# Reviewing a nanobody against a DUF86 domain protein from Bacteroidales

MRETAKDKGRLQHILSSIERVQEFTKGMSKEELVNDTLHLHATVYNVQIVGEAVYKLTKEFKESHTETPWRMIEKMRHILVHDYYQINLDILWIVINEDLPVLEEQIKKYISDFKE Target, a DUF86 domain-containing protein (possibly one domain of a longer chain):
QVQLVETGGGLVQAGGSLRLSCAASGRGSSIYNMAWFRQAPGTEREFVALITFKGNTHYADSVKGRFVISRDNDKNMAYLQMNSLKSEDTAIYYCGAGVWVIGGVRVGAEDYAYWGQGTQVTVSS Starting binder, a 125-residue nanobody:Both chains are numbered sequentially from their first residue, so the nanobody's numbers follow no antibody scheme. Every structure and every outcome below is computed, not measured, and any effect on binding is a prediction.

Folding the sequences together gives this model.
């Protein structure tokens, strides 16, 4: 119970990190991002934060919100922490442009469901 | 409920080409990401290629440059064009479908909710 009360803050951290990724990549093509080391590394860092914050969500919270593929997102954190200088840019681009927007909408809904 | 049906397998000589097709049907099938996996006797199921609903692709290193995945969202089809086939490409090829592609290099079979029955590809020397 005490740990589940911290899940709202973890969700807010996830949302902030998604928003930073969107800001850092706004108006960029895949080629532009690949060739801009500063934006690339900042983006990768925030994608890693998303995975880490998802890992820290309680099991109870994740089991009650099964529409989100928590295990797949957690794998992202694990892979990126271990192999981040070998990041596959095709997968990173898919995560940024396809997966994160869907996750963002889900996280916003989950945050709004918490009582203040 | 999504149903997947693979076609286009067969026998081909090394260096030859085949094109596999995966027809998706059922509720919500038009929005799924699609992937090809393969399994040779005595081995684990191996990722081959994926294509997202929006058309972004990723390939296993073993097939990169030889295989091309594509899709036709109007027909709810995914295709795998296999060129320069080698004997080690011999396997049953399975089409999988799912909503998410997350996790960097990890493209495990557990990330896909729906599967076809498979189609045999045999490459002879």
């Amino acid at each position: 119970m005490r740990e589940t009360a911290k899940d709202k803050g973890r969700l807010q951290h996830i949302l902030s990190s998604i928003e930073r990724v969107q800001e850092f990549t706004k108006g960029m093509s895949k080629e532009e991002l690949v060739n801009d080391t500063l934006h690339l590394h900042a983006t990768v860092y925030n994608v890693q934060i998303v995975g880490e914050a998802v890992y820290k969500l309680t099991k109870e919270f994740k089991e009650s919100h099964t529409e989100t593929p928590w295990r797949m997102i957690e794998k992202m954190r694990h892979i990126l922490v271990h192999d981040y200088y070998q990041i596959n840019l095709d997968i990173l681009w898919i995560v940024i442009n396809e997966d994160l927007p869907v996750l963002e909408e889900q996280i916003k809904k989950y945050i709004s469901d918490f009582k203040e | 409920q999504v149903q997947l049906v693979e076609t286009g397998g067969g026998l081909v000589q090394a260096g030859g080409s085949l094109r596999l097709s995966c027809a998706a049907s059922g509720r919500g099938s038009s929005i799924y990401n699609m992937a090809w996996f393969r399994q040779a006797p005595g081995t684990e199921r191996e990722f081959v290629a994926l294509i997202t609903f929006k058309g972004n692709t990723h390939y296993a290193d073993s097939v990169k440059g030889r295989f091309v995945i594509s899709r036709d969202n109007d027909k709810n089809m995914a295709y795998l064009q296999m060129n320069s086939l080698k004997s080690e490409d011999t396997a049953i090829y399975y089409c999988g479908a799912g909503v998410w592609v997350i996790g960097g290099v990890r493209v495990g079979a557990e990330d896909y909710a729906y599967w076809g029955q498979g189609t045999q590809v045999t490459v002879s020397s």

The site lies mostly on target helices. Nonpolar side chains, among them the target's Met72, Ile73, Met76, Ile79, Ile91 and Ile94, sit beside charged ones: Lys75, Asp90, Glu98 and Asp99. The starting binder meets them with two loops. In CDR2, Thr52 and Asn56 each touch Ile94 and hydrogen-bond to Glu98, Lys54 lies against Glu98, and His58 rests on Asn88 and Ile91. In CDR3, Trp100 covers a patch from Pro69 to Gln106, Val101 meets Ile94, and Ile102 sits among Met72, Ile73, Met76 and Asp99. Val105 and Arg106 touch Ile79, while Glu110 and Asp111 form salt bridges with Lys75.

## 1. Val101 and Ile102

The first mutant has glutamine in place of Val101 and phenylalanine in place of Ile102, both in CDR3. It ranks lower than the starting design, which remains the running best. Before the change, Val101 touches the target's Ile94, and Ile102 contacts Met72, Ile73, Met76 and Asp99. The mutant has no reliably placed interface, so its contacts cannot explain the result or separate the two replacements.

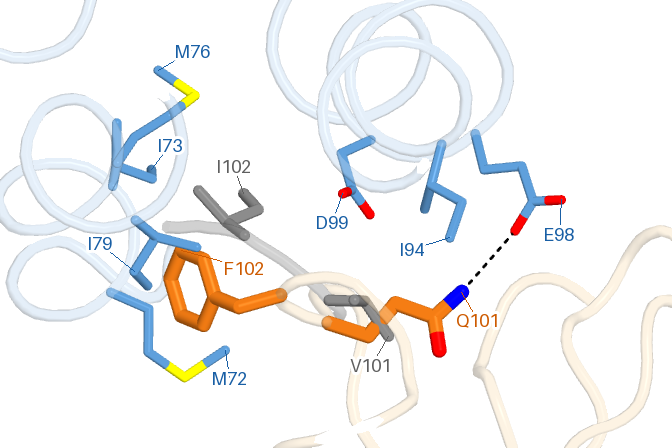
Close-up of glutamine in place of Val101 and phenylalanine in place of Ile102 (old side chains gray, new ones orange, target residues blue), with the target's Met72, Ile73, Met76, Ile79, Ile94, Glu98 and Asp99. In every panel, a dashed line is a polar contact in that particular model; a bond that most other predictions lack is treated as absent in the text.

## 2. Val105

Here phenylalanine takes the place of Val105 in CDR3. The calculation favors this mutant, and it becomes the running best. Val105 reaches only the target's Ile79; Phe105 touches Met76, Ile79, Leu80, Ile87, Ile91 and Leu92. A larger nonpolar side chain probably suits this nonpolar pocket better. Elsewhere, the backbone of Gly103 gains a hydrogen bond to Lys75, and Arg106 a salt bridge with Asp83.

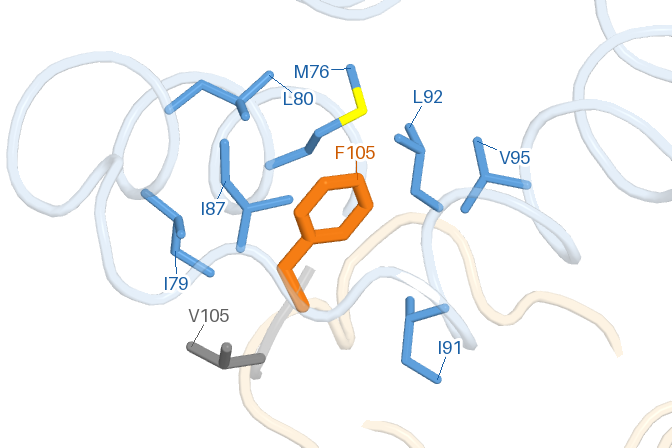
Close-up of phenylalanine in place of Val105, with the target's Met76, Ile79, Leu80, Ile87, Ile91, Leu92 and Val95.

## 3. Thr52 and Arg106

This mutant carries serine in place of Thr52 in CDR2 and lysine in place of Arg106 in CDR3. It is predicted to strengthen binding by a large margin and is carried forward. Ser52 keeps the contact with the target's Ile94 and the hydrogen bond to Glu98, but no longer packs against Glu98. Lys106 keeps the salt bridge with Asp83, as its matching positive charge would allow. The backbone of Lys54 gains a hydrogen bond to Glu98, while Val101 loses a contact with Ile91. These modest shifts do not account for so large a gain, nor show which replacement matters more.

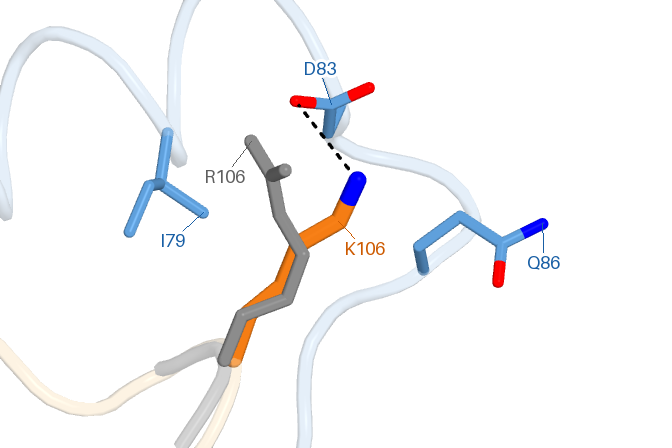
Close-up of lysine in place of Arg106, with the target's Ile79, Asp83 and Gln86.

## 4. Trp100 and Lys106

Arginine replaces Trp100 and asparagine replaces Lys106, both in CDR3. The calculation disfavors the pair, and the running best is unchanged. Trp100 spans the target's Pro69, Met72, Asp99, Val102, Leu103 and Gln106; Arg100 holds only Pro69 and Met72. Asn106 touches Met72 but gives up the salt bridge with Asp83, as expected of an uncharged side chain. Val101 also loses its backbone hydrogen bond to Asp99. Both replacements cost contacts, and their shares cannot be separated.

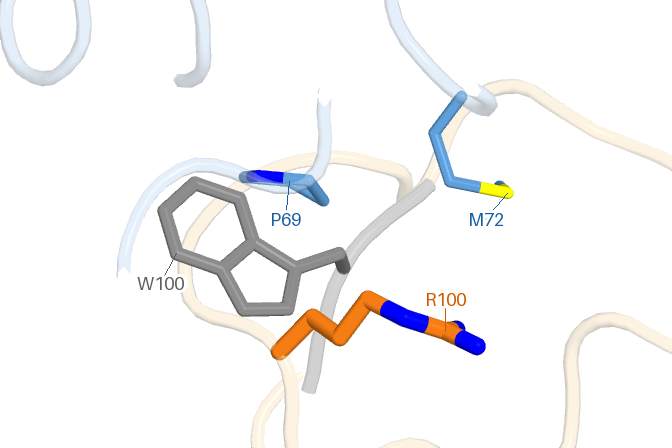
Close-up of arginine in place of Trp100, with the earlier binder laid onto the new pose and the target's Pro69 and Met72.

## 5. Val101 and Val107

The next pair, again in CDR3, is asparagine in place of Val101 and isoleucine in place of Val107. Together they are predicted to stabilize the complex, and the mutant becomes the running best. Val101 touches the target's Ile94 and makes a backbone hydrogen bond to Asp99. Asn101 keeps both, and its side chain adds packing and a hydrogen bond to Asp99. Ile107 stays on Ile91, as Val107 did. The polar side chain beside Asp99 is the likelier source of the gain, though the pair was not tested apart.

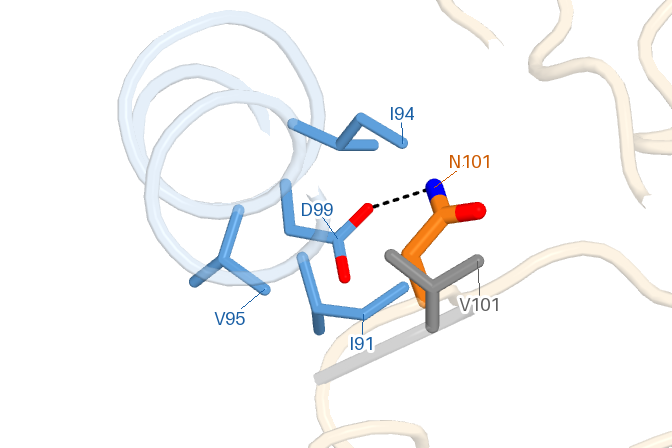
Close-up of asparagine in place of Val101, with the target's Ile91, Ile94, Val95 and Asp99.

## 6. Ile102 and Gly103

Glutamine stands in place of Ile102 and isoleucine in place of Gly103. This mutant ranks far lower and is set aside. In the running best, Ile102 packs among the target's Met72, Ile73, Met76 and Val95, with a backbone hydrogen bond to Asp99. Gln102 makes only marginal contact with Asp99, perhaps because a polar side chain fits poorly in nonpolar surroundings. Ile103 touches Ile73 and Asp99 but loses the Gly103 backbone hydrogen bond to Lys75. Asn101 loses its side-chain hydrogen bond to Asp99 as well.

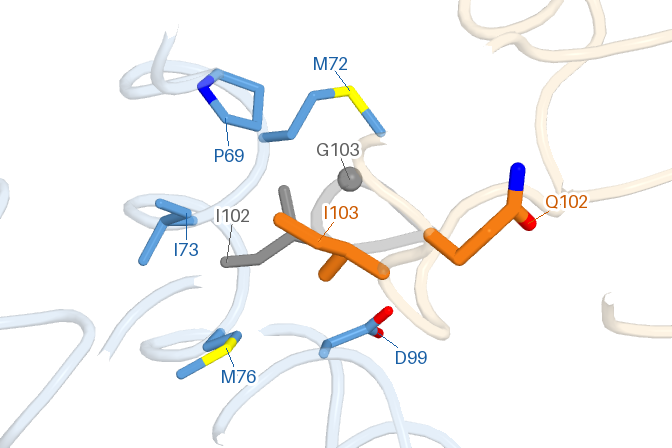
Close-up of glutamine in place of Ile102 and isoleucine in place of Gly103, with the earlier binder laid onto the new pose and the target's Pro69, Met72, Ile73, Met76 and Asp99.

## 7. Ile102 and Phe105

Phenylalanine replaces Ile102, and proline replaces Phe105. The calculation strongly disfavors the mutant, so the running best stands. Both original side chains sit in nonpolar surroundings: Ile102 near the target's Met72, Ile73, Met76 and Val95, and Phe105 from Met76 to Val95 by way of Ile79, Leu80, Ile87, Ile91 and Leu92. The modelled mutant has no dependable placement, so no new contacts can be read and neither replacement can be singled out.

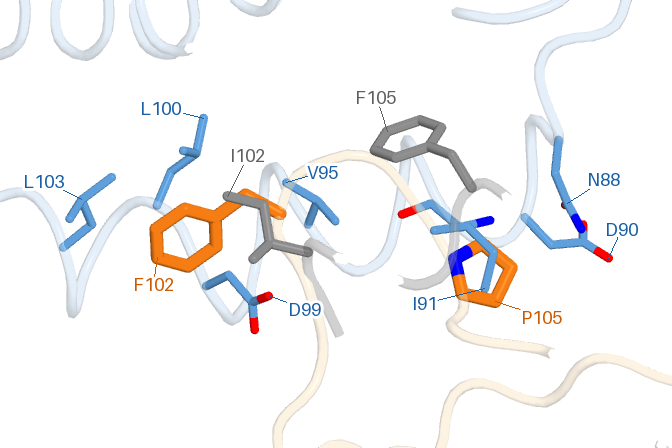
Close-up of phenylalanine in place of Ile102 and proline in place of Phe105, with the mutant laid onto the earlier design's pose and the target's Asn88, Asp90, Ile91, Val95, Asp99, Leu100 and Leu103.

## 8. His58

Serine in place of His58, in CDR2, is the only replacement here. The mutant ranks about level with the running best, which is kept. His58 hydrogen-bonds to the target's Asn88 and Asp90 and packs on both. Ser58 retains both hydrogen bonds and the packing on Asp90, losing only that on Asn88. Keeping the polar contacts may be why so little changes.

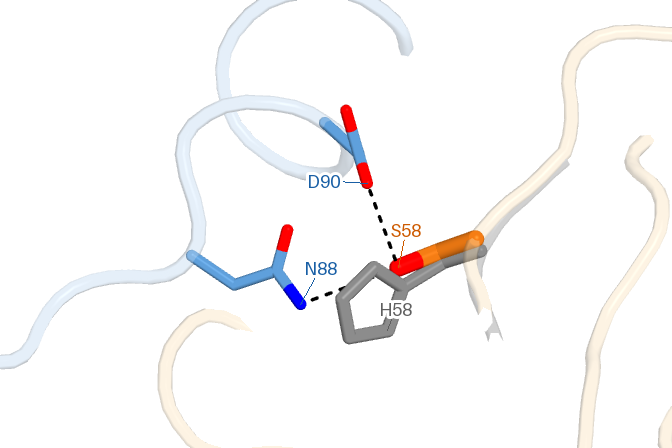
Close-up of serine in place of His58, with the target's Asn88 and Asp90.

## 9. Asn56, His58 and Asn101

Three replacements come together: tyrosine for Asn56 and aspartate for His58 in CDR2, and valine for Asn101 in CDR3. The mutant is predicted to weaken binding greatly and is not carried forward. Tyr56 gains packing on the target's Trp93 and Glu98 but loses the hydrogen bond to Glu98. Asp58 keeps a hydrogen bond to Asn88, yet now sits near Asp90, where like charges should repel. Val101 loses the side-chain hydrogen bond to Asp99. Any of these losses could contribute; the trial does not divide them.

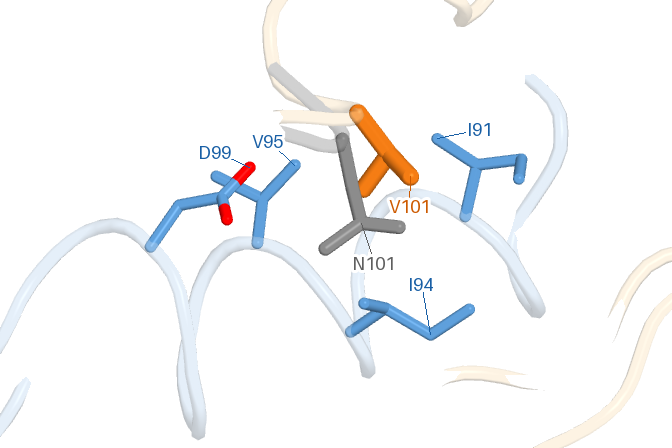
Close-up of valine in place of Asn101, with the target's Ile91, Ile94, Val95 and Asp99.

## 10. His58 and Ile102

Asparagine replaces His58, and leucine replaces Ile102. This combination ranks far below the running best, which does not change. Asn58 keeps the hydrogen bonds to the target's Asn88 and Asp90. Leu102 keeps its backbone hydrogen bond to Asp99 and still packs on Met72, Ile73 and Val95, but loses Met76. So much of the interface survives that the contacts do not explain the size of the drop.

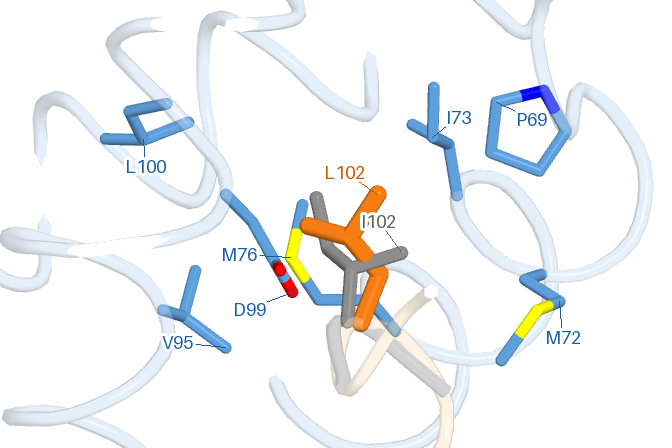
Close-up of leucine in place of Ile102, with the target's Pro69, Met72, Ile73, Met76, Val95, Asp99 and Leu100.

## 11. Gly103, Phe105 and Glu110

This CDR3 mutant has methionine in place of Gly103, tyrosine in place of Phe105 and arginine in place of Glu110. It is heavily disfavored, and the running best remains. Met103 touches the target's Met72, but the backbone hydrogen bond to Lys75 is gone. Tyr105 keeps only Ile79 and Ile91 from the broad nonpolar contact of Phe105. Arg110 makes no lasting contact, where Glu110 had paired with Lys75; two positive charges would not attract. The three effects remain entangled.

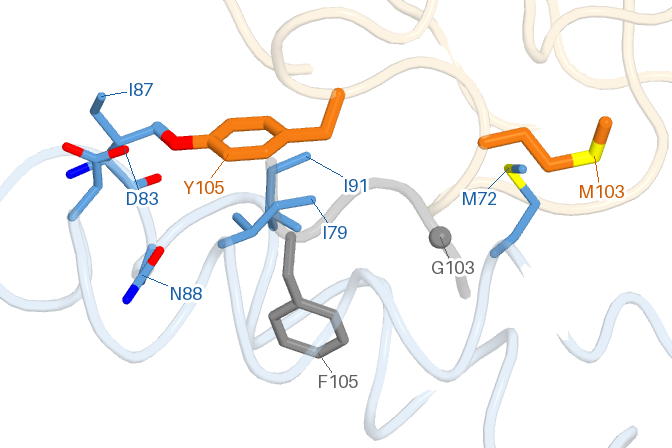
Close-up of methionine in place of Gly103 and tyrosine in place of Phe105, with the earlier binder laid onto the new pose and the target's Met72, Ile79, Asp83, Ile87, Asn88 and Ile91.

## 12. Gly103 and Gly108

Serine replaces Gly103, and asparagine replaces Gly108. The mutant ranks lower, and the running best is retained. Ser103 packs on the target's Met72 and Lys75 but loses the backbone hydrogen bond to Lys75. Gly108 had only a marginal contact with Lys75, and Asn108 has no stable one. Lys106 gains a salt bridge with Asp83, which evidently does not compensate. Losing the backbone bond may matter, but the pair leaves that unproven.

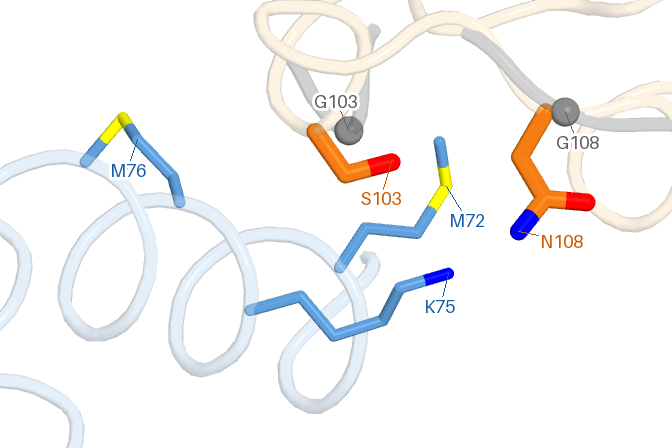
Close-up of serine in place of Gly103 and asparagine in place of Gly108, with the target's Met72, Lys75 and Met76.

## 13. Phe105

Tyrosine in place of Phe105 is now the sole replacement. It is predicted to destabilize the complex severely, so the running best is kept. Phe105 packs on the target's Met76, Ile79, Leu80, Ile87, Ile91, Leu92 and Val95. Tyr105 instead lies on Gln86 and Asn88, with a backbone-to-backbone hydrogen bond to Gln86. The added hydroxyl is probably unwelcome in so nonpolar a pocket. The backbones of Gly103 and Lys106 also lose their hydrogen bonds to Lys75.

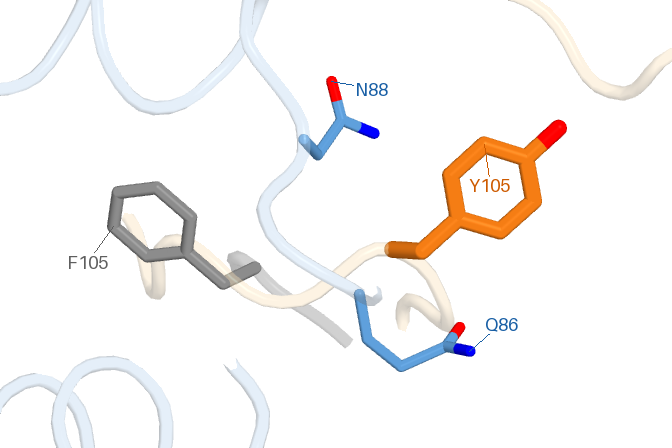
Close-up of tyrosine in place of Phe105, with the earlier binder laid onto the new pose and the target's Gln86 and Asn88.

## 14. Asn56 and Thr57

In CDR2, glutamate replaces Asn56 and tyrosine replaces Thr57. The calculation places this mutant far behind the running best, which carries on. Asn56 touches the target's Ile94 and hydrogen-bonds to Glu98, while Thr57 only grazes Asp90. No trustworthy interface emerges for the mutant. A negative charge at position 56 would probably be unwelcome near Glu98, but the contacts cannot confirm it.

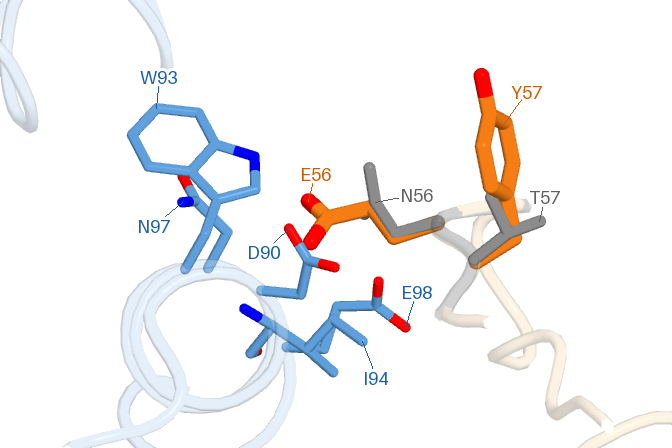
Close-up of glutamate in place of Asn56 and tyrosine in place of Thr57, with the mutant laid onto the earlier design's pose and the target's Asp90, Trp93, Ile94, Asn97 and Glu98.

## 15. Ser52, Asn101 and Gly103

Leucine replaces Ser52, serine replaces Asn101, and tryptophan replaces Gly103. The trio is predicted to weaken binding by a wide margin, and none of it is adopted. The original residues supply hydrogen bonds to the target's Glu98, Asp99 and Lys75 respectively. Leucine's side chain cannot make the hydrogen bond that Ser52 makes, which may be part of the problem. The mutant's predicted placement is too uncertain to show more.

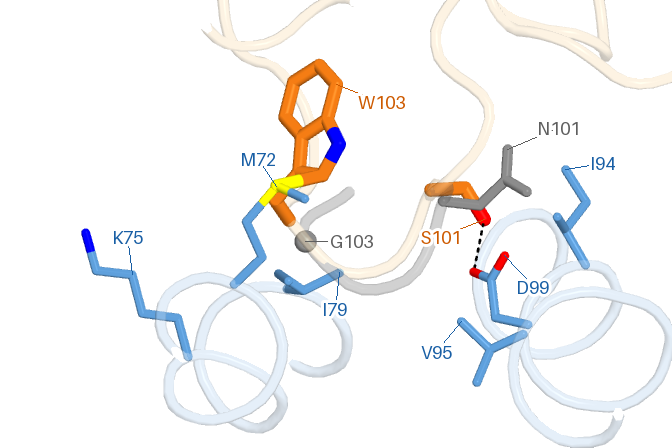
Close-up of serine in place of Asn101 and tryptophan in place of Gly103, with the target's Met72, Lys75, Ile79, Ile94, Val95 and Asp99.

## 16. Lys54 and Thr57

Proline stands in place of Lys54 and valine in place of Thr57, both in CDR2. This mutant ranks far lower, leaving the running best as it was. The side chain of Lys54 hydrogen-bonds to the backbone of the target's Asn97; its backbone bonds to Glu98, against which the residue also packs. Proline lacks the positive charge that suits Glu98, a plausible cost. The mutant's interface is not resolved with confidence, and the role of Val57 stays open.

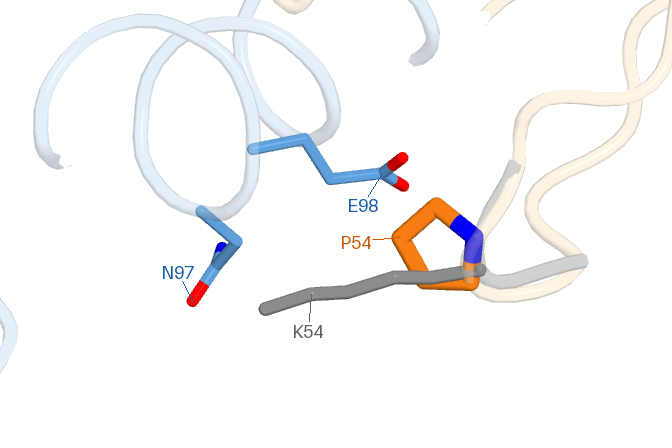
Close-up of proline in place of Lys54, with the mutant laid onto the earlier design's pose and the target's Asn97 and Glu98.

## 17. Phe53, Ile102 and Gly104

Arginine replaces Phe53 in CDR2, while phenylalanine replaces Ile102 and alanine replaces Gly104 in CDR3. The calculation favors the set, which becomes the running best. Phe102 keeps all of Ile102's contacts, including the backbone hydrogen bond to the target's Asp99, and adds packing on Pro69, Asp99, Leu100 and Leu103. Its larger nonpolar surface plausibly helps. Arg53 gains a backbone hydrogen bond to Glu98, and Ala104 now packs on Ile91. Trp100 gives up Leu103. The three replacements were not separated, so the credit is shared.

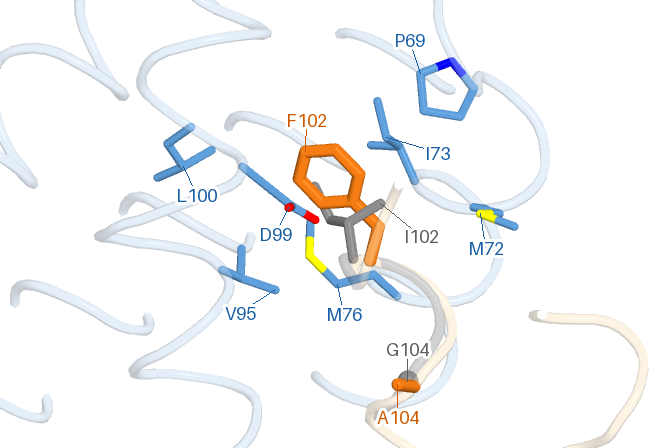
Close-up of phenylalanine in place of Ile102 and alanine in place of Gly104, with the target's Pro69, Met72, Ile73, Met76, Val95, Asp99 and Leu100.

## 18. Gly103

Aspartate in place of Gly103 is tried alone. It ranks lower, and the running best is not replaced. Asp103 forms a salt bridge with the target's Lys75 and packs on Lys75 and Met72. In exchange, the backbone hydrogen bonds from positions 103 and 106 to Lys75 disappear, as does Asp111's salt bridge with it. The new charge pair seems to displace existing contacts with Lys75 more than add to them.

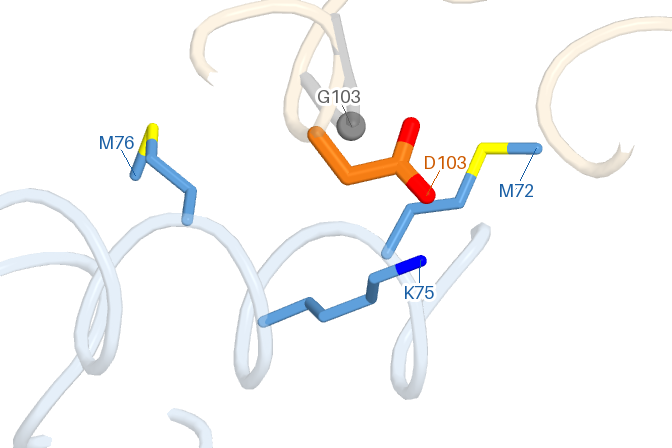
Close-up of aspartate in place of Gly103, with the target's Met72, Lys75 and Met76.

## The overall best

The best design is the mutant from trial 17, predicted to bind far more strongly than the start. It differs by Ser52, Arg53, Asn101, Phe102, Ala104, Phe105, Lys106 and Ile107, and its modelled interface is confident.

Final binder: QVQLVETGGGLVQAGGSLRLSCAASGRGSSIYNMAWFRQAPGTEREFVALISRKGNTHYADSVKGRFVISRDNDKNMAYLQMNSLKSEDTAIYYCGAGVWNFGAFKIGAEDYAYWGQGTQVTVSS

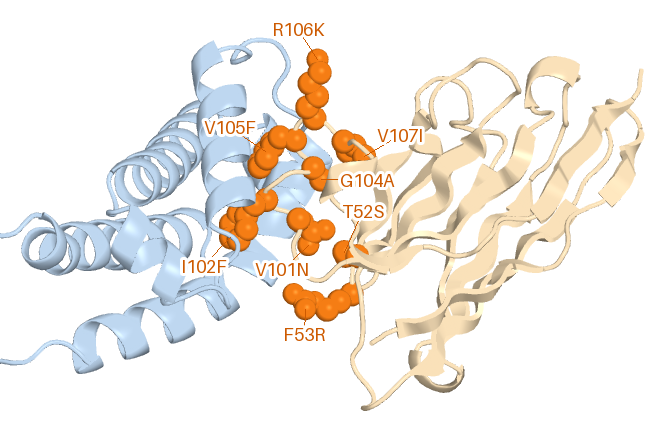
The whole final complex, with the target pale blue, the binder pale orange, and the side chains that differ from the start shown as orange spheres.

## What this target wants from a binder

The predictions favor a large, nonpolar aromatic at position 105, buried among the target's Met76, Ile79, Leu80, Ile87, Ile91, Leu92 and Val95. This is the clearest lesson: phenylalanine improves on valine, and tyrosine alone is much worse. Position 102 also favors a nonpolar side chain, in the groove formed by Met72, Ile73, Met76 and Val95. Phenylalanine appears in the best design but fared poorly in two earlier combinations, so its benefit may depend on its neighbors. Leucine and glutamine did badly there too, though never alone.

Position 103 is best left as glycine. Aspartate alone ranks lower, and every other replacement tried there belonged to a disfavored mutant. Around it, Glu110 and Asp111 supply the negative charge that suits Lys75; arginine at 110 is best avoided, though it was tested only in company.

Asparagine at 101 suits Asp99, and a broad aromatic at 100 covers the patch around Pro69 and Val102. In CDR2, small polar side chains at 52 and 56 serve Ile94 and Glu98, while lysine at 54 adds a positive charge beside Glu98. The evidence at these positions comes from combined replacements and is less certain. Position 58 is more forgiving: serine does about as well as histidine, but an acid beside Asp90 is a poor prospect. Lysine at 106 belongs to the most improved pair, although its own share is unknown.

In short, the predictions favor filling the nonpolar pockets, matching charges at Lys75, Glu98 and Asp99, and preserving the backbone hydrogen bonds around Gly103.